# Minibinder variants against a FAS1 domain-containing protein

Target, FAS1 domain-containing protein: MKITKILMSTAVVALLFASCDDGKKKEAEMKAEAERIEMEAKAEADKVEAEAREIFESNSIGTIATKNKDFSTLGKALKQAGLIDIFMEEGDYTVFAPTNDAFSKIPKATMDHLMSTNGNEFLQNILKYHVIEGEFKAKAVLKAIADNNNAYTITTLGNQNITLSEKDGKVMIKDANGNMSTVVMADVDASNGVIHAIDTVLMPKE

Starting binder: SMLEEAQRTLDEARKSGSKRKMIRAFMQGFRAIRRHAEETGESNVQWLALAVALRDMLRAVMEEHARQ

Predicted starting complex, target first:
């Protein structure tokens, strides 16, 4: 593809000099028409770019979390926390995404508080605790674990650490409270990163 | 140079076979085309032609991945 070359329609090649009644008046009219054509072309180009952005967003972490039924509770939590839009934008993230089964292990009273207005700030912190910056596919994660004596510590967007380890070929995650979660499905590809499904919600310290 | 870099990124992403890398490369390409038009003051008709070509390539990639 030659990005620097442009295919012009025959309509754009119109002969502006075919008829000239008054040189200055005709020049002003042709300039006004050219400006209108430029404005219409810009509007259409903006629309074309918006179509590509829609494709990006429909494949984003934010859209996967809201549309995949295995993550429906995560999607509701992201919506309540006001975090969906950030995960539909361009970026490069790794998300350890709790499944609905992972959320089911949280006591009902705790979940009710987290989804309430009073719990919203802590909910935001919990959700950000599941996110690291950068793309870490399972292969890269396992290499980092092996290179760090089976204890790879990384700081999350929640500004607290998780510790990654491997057991029986599976990635394990230890949260700030010492509780363990297991990656149950790795390498779910998104336009703005990668998702690893986990079986227990990671909890930061308050 | 932004257009040449965008073309190189698209070529690398296509060789990788990664849907994610292709989508990222196309978004970078759209930004490069828009930035180029803004910086040079070149015709929006030229910008539109490049944008349409890039969108058609993106649609073709998405159709190919959907069949797999």
């Amino acid at each position: 593809m030659k990005i620097t070359k442009i295919l012009m329609s025959t309509a754009v090649v119109a002969l502006l000099f075919a008829s000239c009644d008054d040189g200055k008046k005709k020049e002003a009219e042709m300039k006004a028409e050219a400006e209108r054509i430029e404005m219409e072309a810009k509007a259409e180009a903006d629309k074309v770019e918006a179509e590509a952005r829609e494709i990006f967003e429909s494949n984003s972490i934010g859209t996967i979390a809201t549309k995949n039924k295995d993550f429906s509770t995560l999607g509701k939590a992201l919506k309540q926390a006001g975090l969906i839009d950030i995960f539909m934008e361009e970026g490069d993230y790794t998300v350890f995404a709790p499944t609905n089964d992972a959320f089911s292990k949280i006591p009902k009273a705790t979940m009710d508080h987290l989804m309430s207005t009073n719990g919203n700030e802590f909910l935001q912190n919990i959700l950000k605790y599941h996110v690291i910056e950068g793309e870490f596919k399972a292969k890269a994660v396992l290499k980092a674990i092996a290179d760090n004596n089976n204890a790879y510590t990384i700081t999350t967007l929640g500004n607290q650490n998780i510790t990654l380890s491997e057991k029986d070929g599976k990635v394990m995650i230890k949260d700030a409270n010492g509780n363990m979660s297991t990656v149950v499905m790795a390498d779910v590809d998104a336009s703005n990163g990668v998702i690893h499904a986990i079986d227990t919600v990671l909890m930061p310290k308050e | 140079s932004m257009l040449e870099e965008a073309q190189r990124t698209l070529d690398e992403a296509r060789k990788s076979g990664s849907k994610r890398k292709m989508i990222r490369a196309f978004m970078q390409g759209f930004r490069a085309i828009r930035r180029h038009a803004e910086e040079t003051g070149e015709s929006n008709v030229q910008w539109l032609a490049l944008a349409v070509a890039l969108r058609d390539m993106l649609r073709a990639v998405m159709e190919e991945h959907a069949r797999q």

All structures here were predicted, and every binding outcome was computed from their interfaces rather than measured.

## Contacts along binder helices 2 and 3

The first round applied F30H/R31G to the starting template. On binder helix 2, F30 had rested against target V48 and A52, and R31 had formed a salt bridge with target E90. Predicted affinity fell sharply. The variant could not be placed reliably, perhaps because it lost a hydrophobic contact and a charge pair at once.

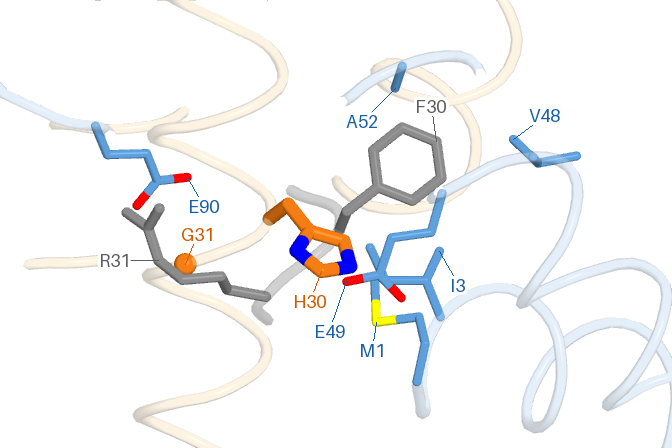
F30H/R31G near target V48, A52 and E90, with old side chains in gray, new ones in orange and target residues in blue. These views use one predicted model apiece and draw its polar contacts as dashes; the text goes by what most predictions agree on, which may be fewer bonds.

M62S shortened a helix 3 side chain that lay against target I55. Predicted affinity was about the same. Serine only grazed target I55 and N59, suggesting that the methionine had contributed little. The template kept M62.

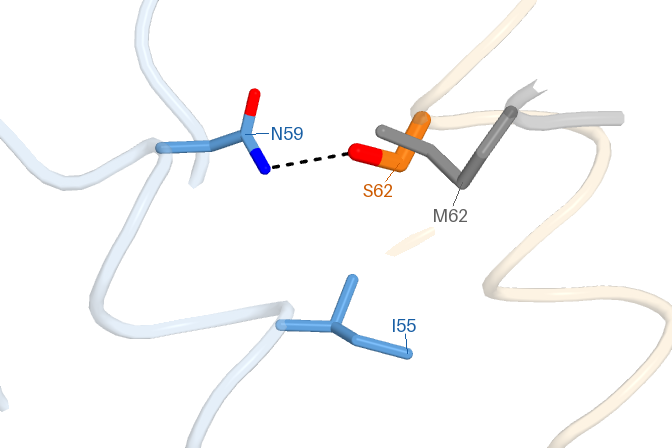
M62S beside target I55 and N59.

N44P changed the start of helix 3, where N44 touched target E38, A41 and K42 and hydrogen bonded with E38 through both backbone and side chain. The variant was a poorer predicted binder, with no dependable pose. Proline has neither a backbone NH nor a side-chain amide, so it probably could not maintain those bonds.

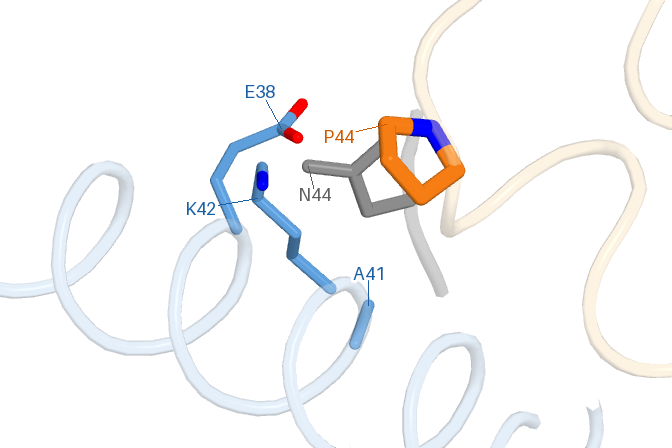
N44P with target E38, A41 and K42.

R31E/Q46F reversed the charge paired with target E90 and replaced a glutamine that had no consistent target contact. Predicted affinity was lower, and the binding geometry was uncertain. Repulsion between binder E31 and target E90 is plausible, although Q46F may have shared the blame.

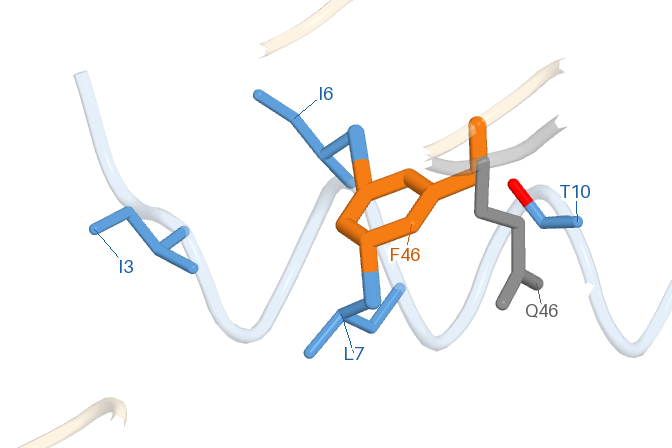
Q46F near target I3, I6, L7 and T10.

## Around target A52, I55 and F56

M27Y altered the helix 2 residue nestled among target A52, R53, F56 and E90. Predicted affinity rose, and Y27 entered the template. Tyrosine kept the same neighbours, and its broad, rigid ring may have filled that space better than methionine. Elsewhere, binder S18 gained a hydrogen bond to target D189, while binder K19 lost one to target N59.

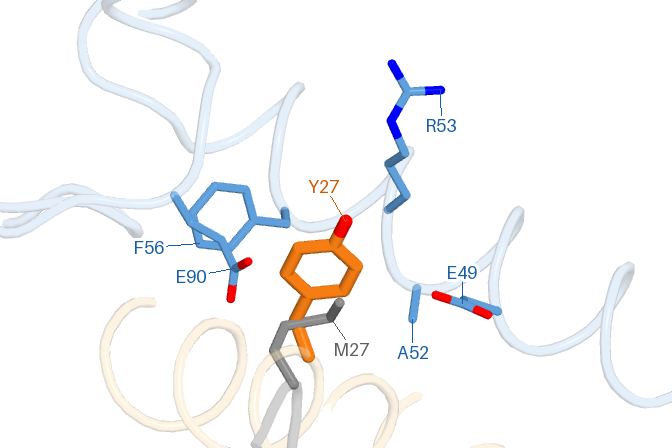
M27Y among target A52, R53, F56 and E90.

On helix 3, L58Y replaced a leucine that contacted target A52 and I55. This gave a far better predicted binder, which became the template. Y58 only brushed target I55, so its own contacts do not explain the gain. A shift in the binder's seating may have helped: binder R24 now hydrogen bonded to the target backbone at A190 and S191, and binder F26 reached target A52.

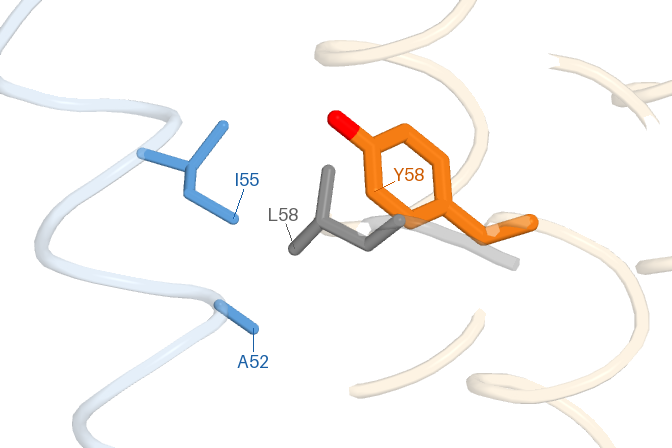
L58Y next to target A52 and I55.

Y27L/S43N exchanged the ring lying against target A52, R53, F56 and E90, along with a loop serine that skimmed target E38. Predicted affinity was far lower, and no trustworthy pose emerged. Leucine may have been too small to cover the tyrosine's site, but the two mutations were not separated.

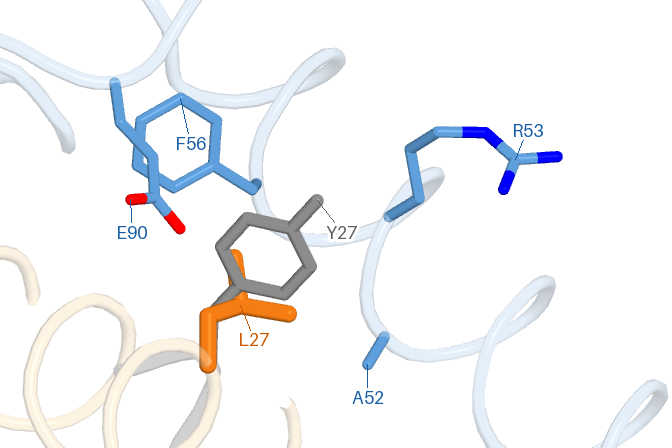
Y27L amid target A52, R53, F56 and E90.

## The start of helix 3

N44V/L48F replaced the asparagine bonded to target E38 and a leucine that touched target I3, I6, A41, E44 and A45. Predicted affinity fell. V44 stayed against target A41 and K42 but lost the hydrogen bonds, while F48 no longer met target I3 and I6. Either loss could have been responsible.

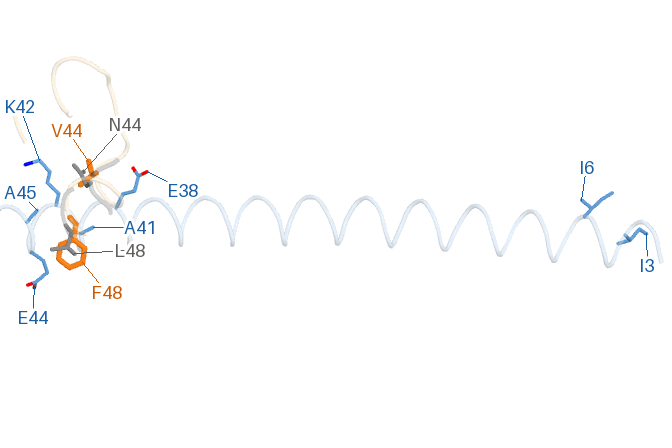
N44V/L48F with target I3, I6, E38, A41, K42, E44 and A45.

N44D/Y58W made that same asparagine acidic and enlarged the ring at the edge of target I55. The result was a much poorer predicted binder. D44 lost the hydrogen bonds and put a negative charge near target E38. W58 leaned on target I55, and binder R24 lost its bonds to the target backbone. Repulsion at position 44 probably contributed, though a cost from W58 cannot be excluded.

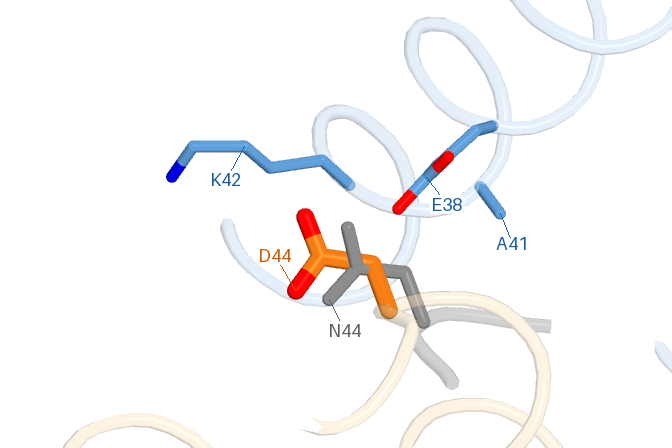
N44D beside target E38, A41 and K42.

## The helix 2 face and its helix 3 neighbours

R34K swapped an arginine that formed salt bridges with target D46 and E49 and lay near the like-charged target K42. Predicted affinity hardly moved, and the template retained R34. Lysine preserved the bridge to target E49, which was apparently sufficient.

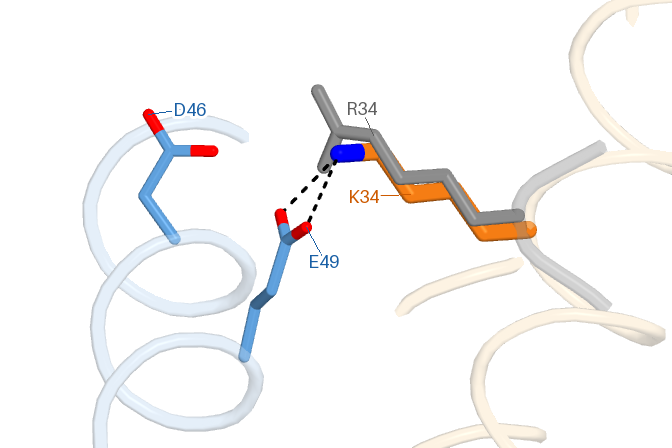
R34K with target D46 and E49.

R24Y removed an arginine that paired with target D92 and E135 and bonded to the target backbone at A190 and S191. Predicted affinity was lower. Tyrosine settled against target F56 and E90 instead. Binder R20 took over both salt bridges, but this seemingly did not make up for the original polar network.

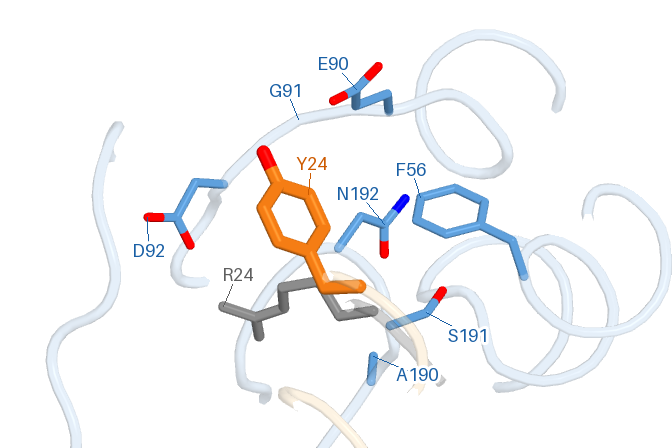
R24Y near target F56, E90, D92, A190 and S191.

F30N/R59H changed the phenylalanine covering target V48 and E49 and the helix 3 arginine paired with target E51. Predicted affinity fell steeply. N30 made only glancing contacts, and H59 offered target E51 a hydrogen bond in place of the salt bridge. Both rounds that made position 30 more polar fared badly, suggesting a need for hydrophobic bulk, although each included a second mutation.

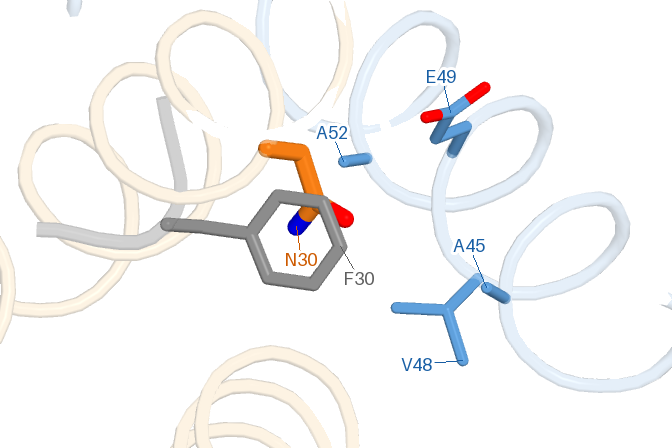
F30N facing target A45, V48, E49 and A52.

Y27W/R31K enlarged the ring among target A52, R53, F56 and E90 and exchanged the arginine bridging to E90. Predicted affinity was essentially unchanged, and neither mutation was kept. W27 held the same contacts and added target E49, while K31 maintained the salt bridge. An aromatic ring and a positive charge may have mattered more than the exact residues.

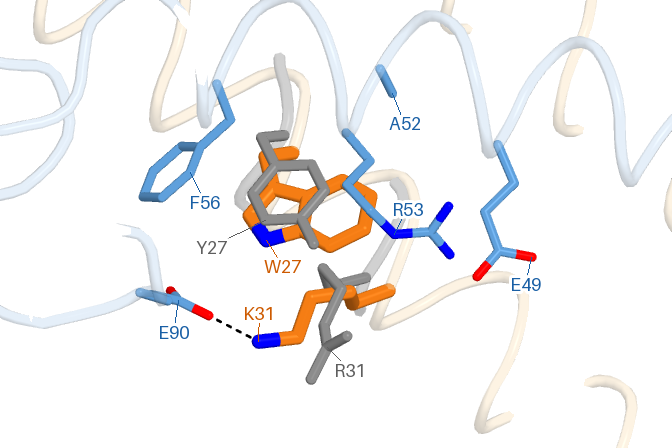
Y27W/R31K with target E49, A52, R53, F56 and E90.

R20M/L48A replaced an arginine that touched target N59, D189 and A190 and bonded to the D189 backbone. It also trimmed the leucine lying among target I3, I6, A41, E44 and A45. Predicted affinity was higher, and both mutations joined the template. M20 lost the hydrogen bond but kept those neighbours and added target S191. A48 touched only target A41, and binder R55 gained a salt bridge with target E44. Methionine may have suited the target loop, or alanine may have let helix 3 settle better; neither was tested alone.

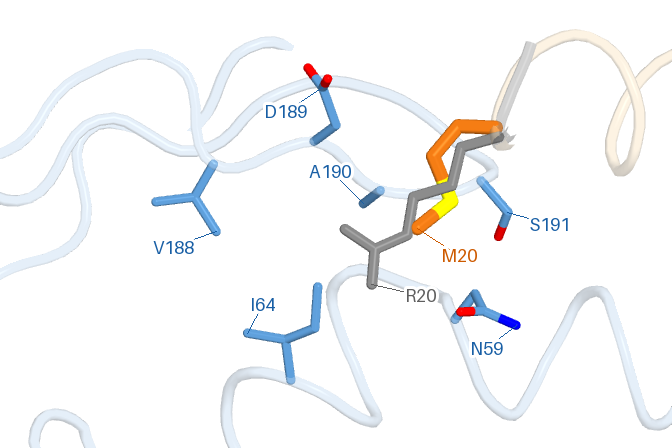
R20M against target N59, D189, A190 and S191.

Q28D put an acid in place of a glutamine resting on target E90. Predicted affinity stayed about level, so the template kept Q28. Aspartate made no lasting target contact, which suggests that this position was peripheral.

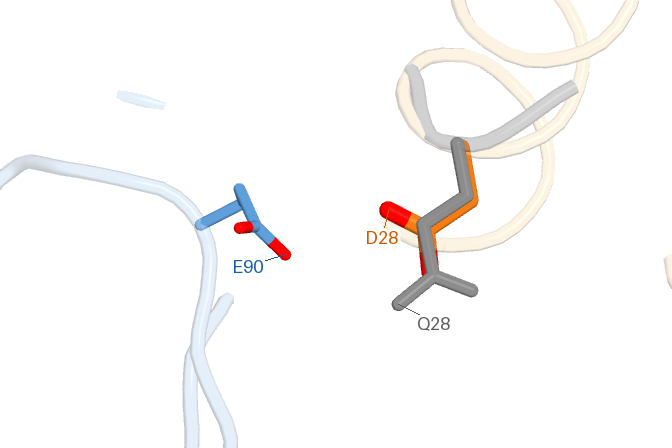
Q28D near target E90.

## The whole interface

The best design carried R20M/M27Y/L48A/L58Y and was a far better predicted binder than the start, with a confidently modelled interface.

Final binder: SMLEEAQRTLDEARKSGSKMKMIRAFYQGFRAIRRHAEETGESNVQWAALAVALRDMYRAVMEEHARQ

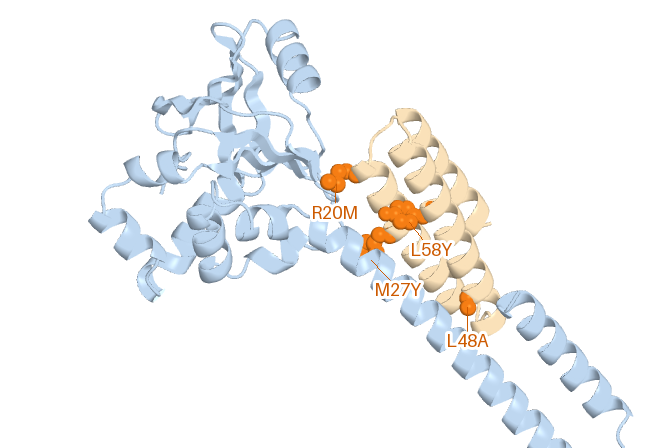
The final complex, with the target in pale blue, the binder in pale orange and side chains that differ from the start as orange spheres.

On binder helix 2, the predictions favor an aromatic residue at 27 against target A52, R53 and F56, and arginine at 24 for target D92 and E135. Paired mutations also point to a large hydrophobic residue at 30 over target V48 and a positive charge at 31 for target E90. Either arginine or lysine serves at 34, opposite target E49.

On binder helix 3, they favor asparagine at 44, hydrogen bonded to target E38, and tyrosine over leucine at 58. Alanine at 48 is favored together with methionine at 20, while binder positions 28 and 62 appear tolerant.

The predictions argue against proline at binder position 44 and tyrosine at 24. With less certainty, they also disfavor valine at 44, leucine at 27, polar residues at 30, and acids at 31 or 44, where they would face target glutamates.